Substitutions in a minibinder against PTS sugar transporter subunit IIA

How does a small helical protein grip a surface that is greasy in some places and charged in others? This site, on PTS sugar transporter subunit IIA from Microbacterium, mixes leucine, valine, phenylalanine and methionine with acidic and other polar side chains. A binder has to cover the nonpolar surface while compensating any polar group it takes away from water.

The target sequence is: MTVILSPLVGVVLPLADVPDQLFAQGAMGPGVAVEPPLEIVDVVSPVEGTLLQVFPHAFVVVTDEGVGVLVHLGLDTVQLQGEGFTPYAAKGDRVAAGTPVIAYDVPAIRAAGLASVVPVVVLERSADDVSLHAAEGAEITPGTPLLSV

The starting binder, 67 residues long, is: SEPREELRRAVRALFRQILRAARQGDEEAFEELLEEFRALAGDNPAIVRELIEHLEIIFEFKEAREQ

The binder meets the target with its first and third helices. All the structures and binding outcomes here come from computation, and none has been measured. Each design is compared with the parent, the best design up to that point. Substitutions are always in the binder, and target residues are marked as such.

Q: What happens with R16→Q, in the first helix?

A: It is predicted to weaken binding. The arginine lies against target Q21 and L22, whereas glutamine turns to target Q25 and hydrogen-bonds to it. Binder L19 also leaves target L22, though I57 gains target L70. The new contacts apparently do not repay the lost cover over the target leucine.

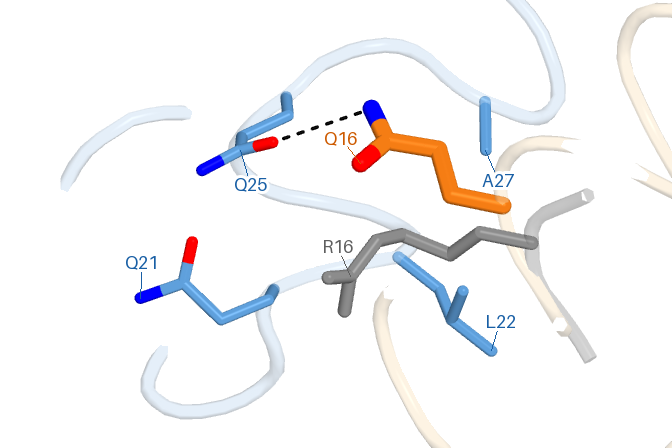
R16→Q, with the old side chain in gray, the new in orange, and target Q21, L22, Q25 and A27 in blue. Throughout, dashed lines are the polar contacts of just the one model drawn; the text goes by what most predictions agree on, which may be fewer bonds.

Q: How does F61→I fare, in the third helix?

A: It underperforms badly in silico. The phenylalanine nestles among target L52, V62, G68, L123 and E124. The variant cannot be placed reliably on the target, so its contacts are unknown, but a smaller, branched side chain plausibly cannot fill the space of the ring.

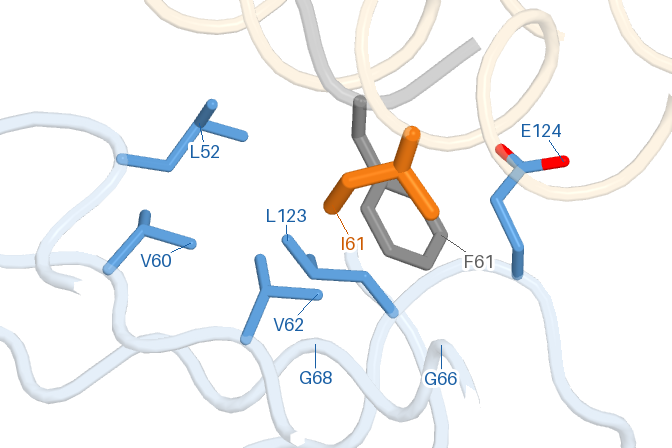
F61→I among target L52, V62, G68, L123 and E124.

Q: What about R12→V, in the first helix?

A: Binding is predicted to weaken sharply. Valine gives up the arginine's salt bridge to target D20 and touches target Q21 and L22 instead. Its neighbours rearrange: F15 gains target A27 and M28, while R16 and L19 lose target L22. Nonpolar contact seems a poor exchange for the charge pair.

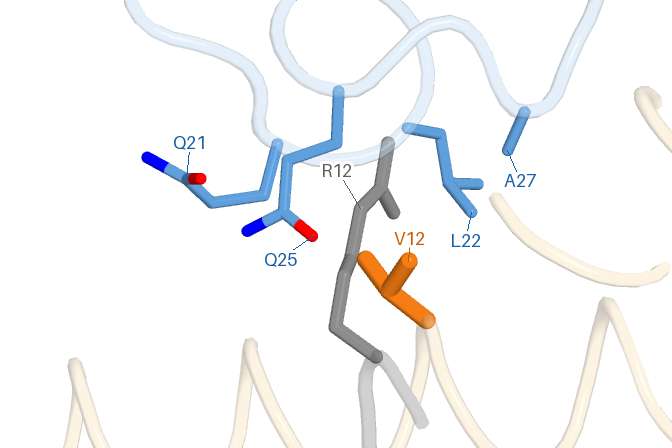
R12→V near target Q21, L22, Q25 and A27, with the old binder overlaid on the new pose.

Q: What does A64→L do, near the end of the third helix?

A: It is predicted to strengthen binding. Alanine only grazes target L52, but leucine reaches target V62, probably extending the nonpolar patch around binder F61. Elsewhere, R16 gains a hydrogen bond to target Q25. This design becomes the parent.

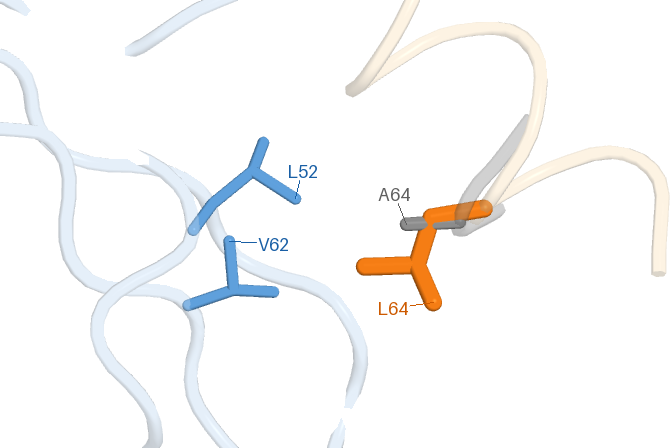
A64→L beside target L52 and V62.

Q: And H54→R, in the middle of that helix?

A: The design underperforms by a wide margin in silico. Histidine rests on target L22 and M28. Arginine contacts target F23 and M28 and forms a salt bridge with target D20, while binder R12 loses its own bridge to that aspartate. The arginines may be competing for one partner, and a charge may sit poorly among these nonpolar residues. A new bridge from K62 to target E124 does not rescue the design.

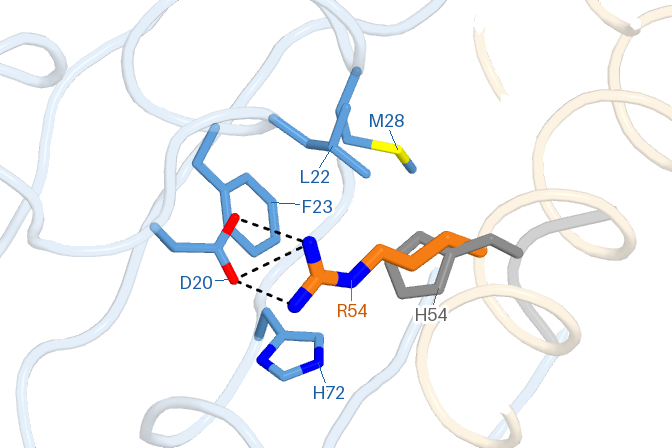
H54→R with target D20, L22, F23, M28 and H72.

Q: What follows from E50→N, a turn earlier?

A: It is predicted to weaken binding. The glutamate touches target V78 and sits close to the like charges of target D20 and D76. Asparagine keeps the valine contact and removes the apparent repulsion, while R12 slips off target L22. These contacts do not readily explain the loss.

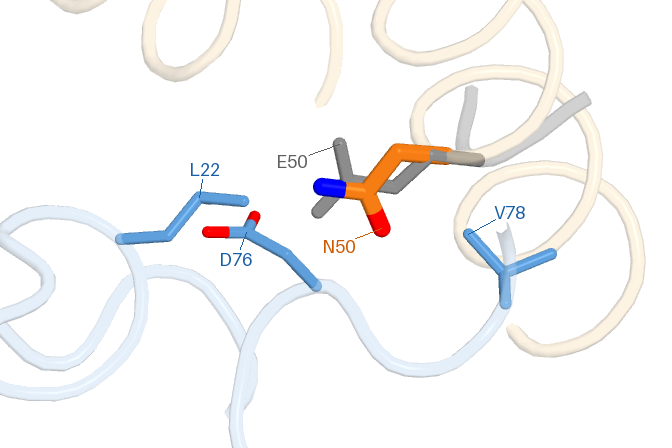
E50→N near target L22, D76 and V78.

Q: How does F61→R compare with the parent?

A: It underperforms severely in silico, and no dependable bound arrangement emerges. Although target E124 is nearby, the phenylalanine's other partners include target L52, V62 and L123, likely a poor setting for a charged group that must shed water.

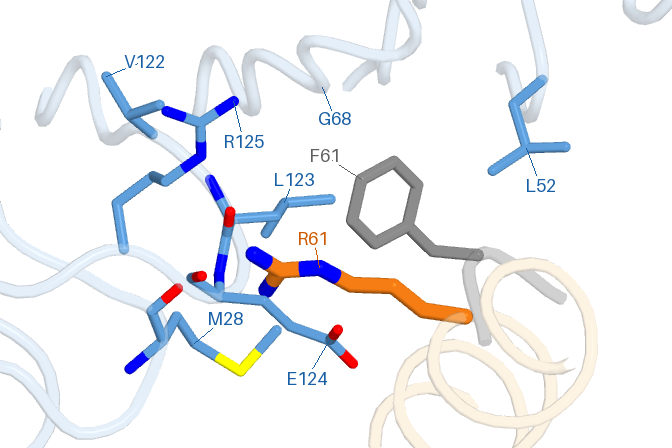
F61→R overlaid on the earlier design's pose, with target L52, G68, L123 and E124.

Q: What is the effect of E50→L?

A: Binding is predicted to weaken greatly. Leucine, like asparagine, keeps the contact with target V78, and R12 again loses target L22. Removing the charge fails with both a polar and a nonpolar replacement. Perhaps the glutamate helps position the binder's own arginines, but the contacts do not establish this.

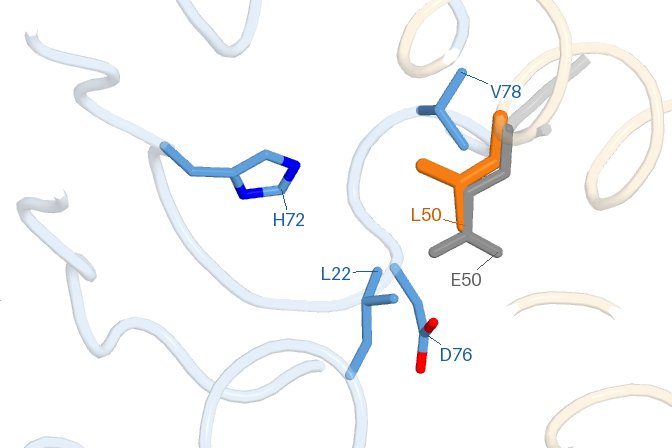
E50→L with target L22, H72, D76 and V78.

Q: What comes of E60→D, in the third helix?

A: It underperforms heavily in silico. Glutamate lies along target L52, hydrogen-bonds to target Q53 and pairs with target K91. Aspartate retains only the leucine contact. The charge is the same, so the likely problem is reach: the side chain is one methylene shorter.

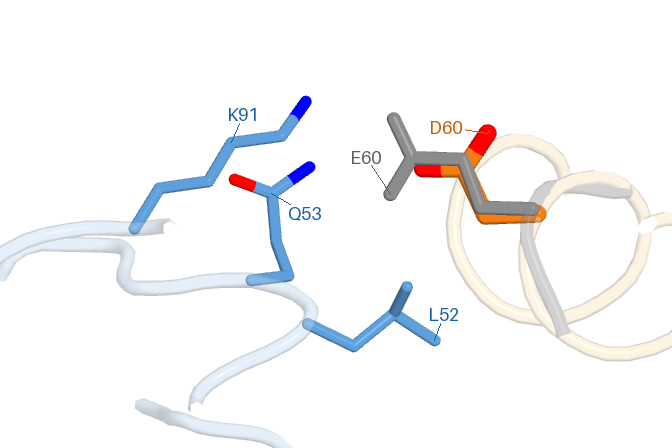
E60→D beside target L52, Q53 and K91.

Q: Where does F61→N leave the design?

A: Predicted binding is far weaker, and the variant's position on the target is uncertain. A small polar amide presumably cannot replace the broad face that phenylalanine presents to target L52, V62 and L123.

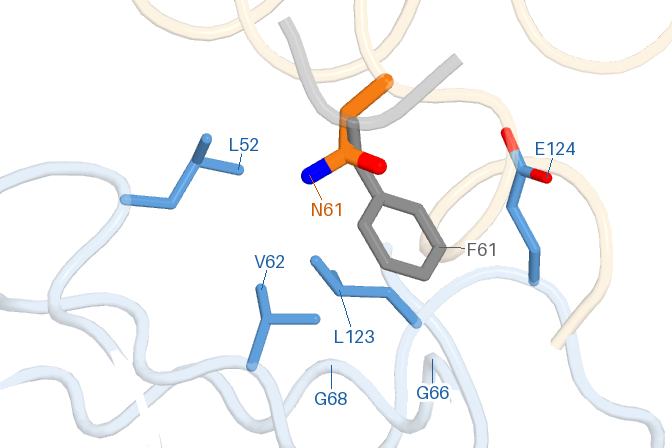
F61→N overlaid on the earlier design's pose, with target L52, V62, G68, L123 and E124.

Q: What happens with H54→Y?

A: It outperforms the parent in silico. Tyrosine keeps the histidine's contacts with target L22 and M28, adds target F23 and H72, and hydrogen-bonds to the latter. Binder I57 and I58 lose target M28, while R8 pairs with target D76 and R23 touches target E124. A large, neutral ring with a polar tip seems to suit this spot in a way that arginine does not. This design, carrying L64 and Y54, becomes the parent.

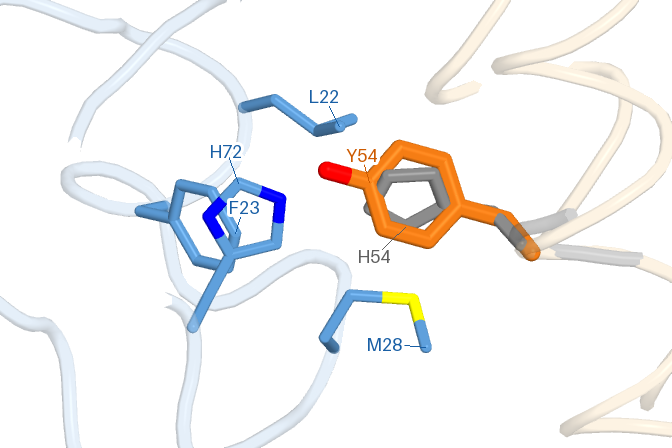
H54→Y among target L22, F23, M28 and H72.

Q: How does E50→N behave with Y54 in place?

A: It is predicted to weaken binding markedly. Asparagine still touches target V78, but R49 loses that residue, R12 loses target L22, and R23 loses target E124. New contacts from E53, including a hydrogen bond to target H72, do not compensate. The cost may be indirect, spread over other side chains.

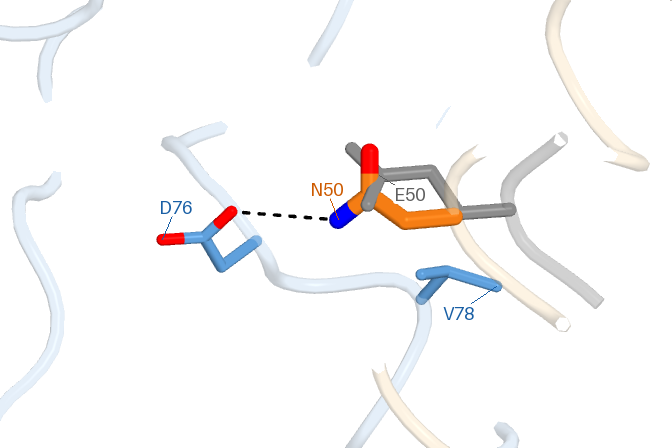
E50→N beside target D76 and V78.

Q: What about E56→Q, in the third helix?

A: Predicted binding is essentially unchanged. Either side chain merely brushes target Q53 and F55, which may be why the charge matters little. Y54 loses some contact with target H72, at no evident cost. The parent stays as it is.

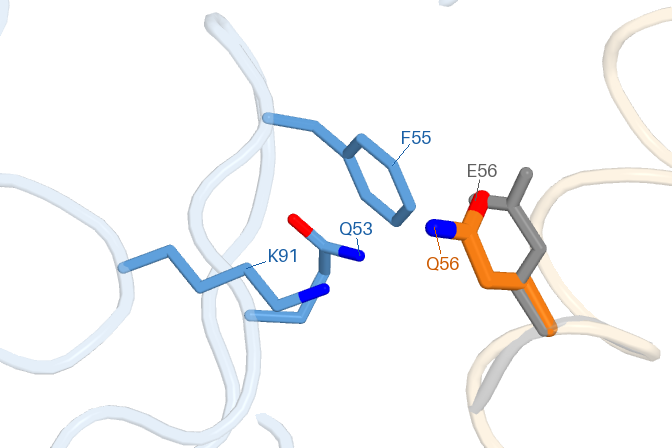
E56→Q near target Q53, F55 and K91.

Q: And E53→D, a turn away?

A: This design strongly underperforms in silico. Both acids lie against target F55, but only glutamate hydrogen-bonds to target H57. Binder I57 also loses target L123, and the bridge from R65 to target E124 breaks. As at position 60, the shorter acid appears unable to reach its polar partner.

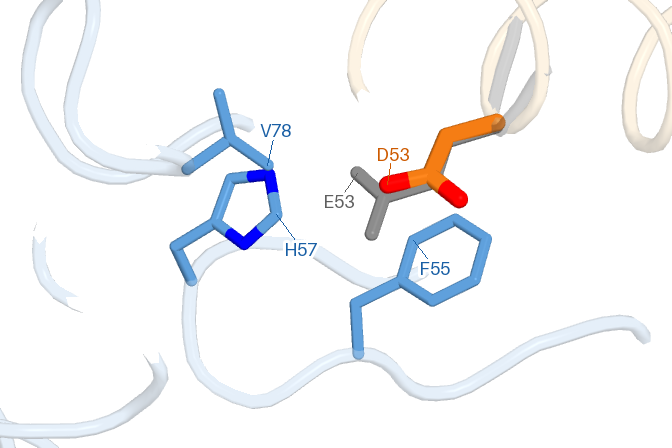
E53→D with target F55, H57 and V78.

Q: What does R65→Q do, near the binder's C terminus?

A: It performs about level with the parent in silico. The salt bridge to target E124 gives way to a hydrogen bond with the backbone of target G66, so one polar interaction may be standing in for another. The substitution is not carried forward.

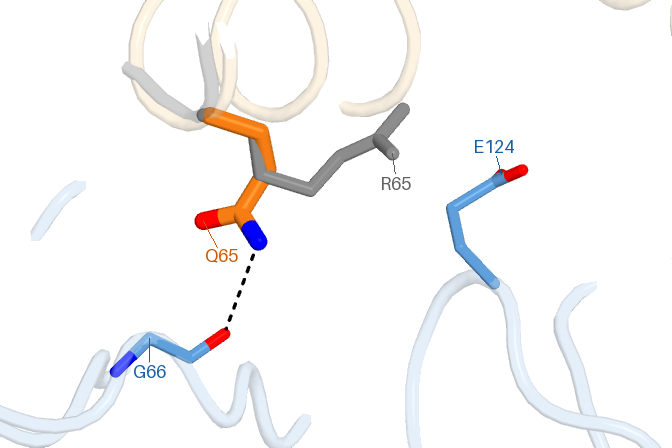
R65→Q beside target G66 and E124.

Q: How does F61→Y fare?

A: Binding is predicted to stay about the same. Tyrosine preserves the phenylalanine's contacts and adds hydrogen bonds to the backbone of target G66 and G68. These may only repay the cost of taking the hydroxyl out of water. Set beside isoleucine, arginine and asparagine, the result suggests that the aromatic ring is what matters. The parent keeps F61.

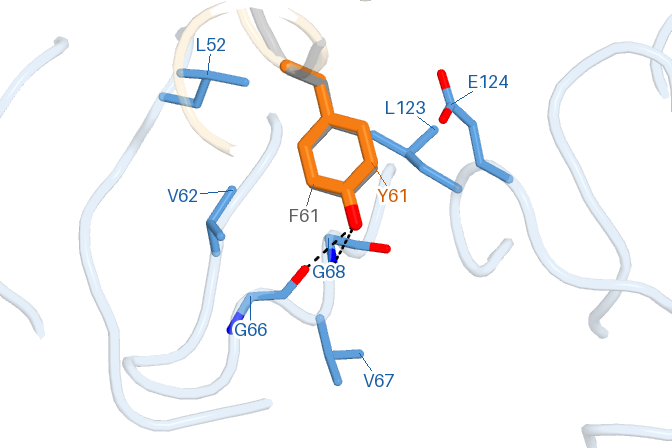
F61→Y among target L52, V62, G66, G68, L123 and E124.

Q: What is the effect of I58→H, in the third helix?

A: It is predicted to weaken binding substantially. Both residues only skim target E124, so their own contacts explain little. However, Y54 loses target F23 and its hydrogen bond to target H72, and R16 loses some contact with target Q25. The isoleucine may help hold the neighbouring tyrosine in place.

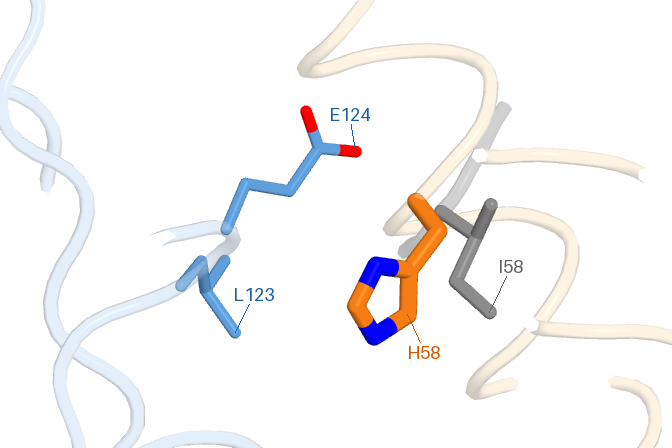
I58→H near target L123 and E124.

Q: What comes of R12→Y?

A: It underperforms by a large margin in silico. In this parent, the arginine bridges to target D20 and D76 and touches target L22. Tyrosine keeps the leucine contact and hydrogen-bonds to target D20, but forms no salt bridge. Gains elsewhere, such as a hydrogen bond from E50 to target H57, fall short. Together with valine, this points to a need for positive charge here.

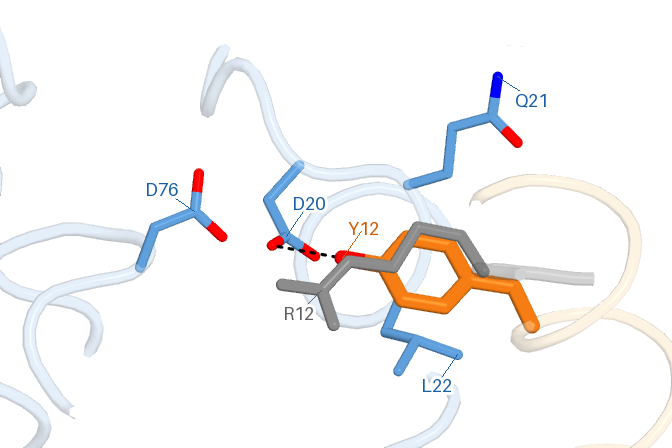
R12→Y with target D20, Q21, L22 and D76.

The best design overall carries A64→L and H54→Y. It far outperforms the starting binder in silico, and its interface is modelled with confidence.

Its sequence is: SEPREELRRAVRALFRQILRAARQGDEEAFEELLEEFRALAGDNPAIVRELIEYLEIIFEFKELREQ

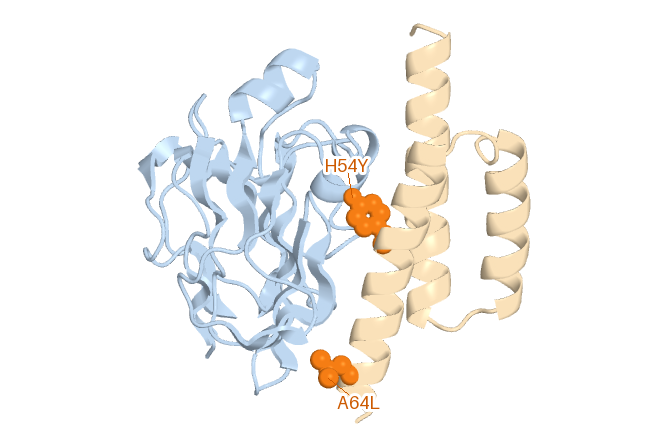
The whole final complex, with the target in pale blue, the binder in pale orange, and the side chains from H54→Y and A64→L as orange spheres.

So what does this target want from a binder? Along the third helix, the predictions favor tyrosine at 54, against target L22, F23, M28 and H72, an aromatic ring at 61, where phenylalanine and tyrosine do about equally well, and leucine over alanine at 64, to reach target V62. Between the rings, I57 covers target F55, V60 and L123, although no substitution tests it.

Around these nonpolar contacts, the predictions favor long polar side chains: arginine at 12 for target D20 and D76, arginine over glutamine at 16, glutamate at 53 for target H57, and glutamate at 60 for target Q53 and K91. Positions 56 and 65 each tolerate glutamine.

The predictions argue against removing the ring at 61, placing arginine at 54, neutralizing position 12, or shortening the glutamates at 53 and 60. They also favor keeping E50 and I58, even though one sits near like charges and the other scarcely meets the target.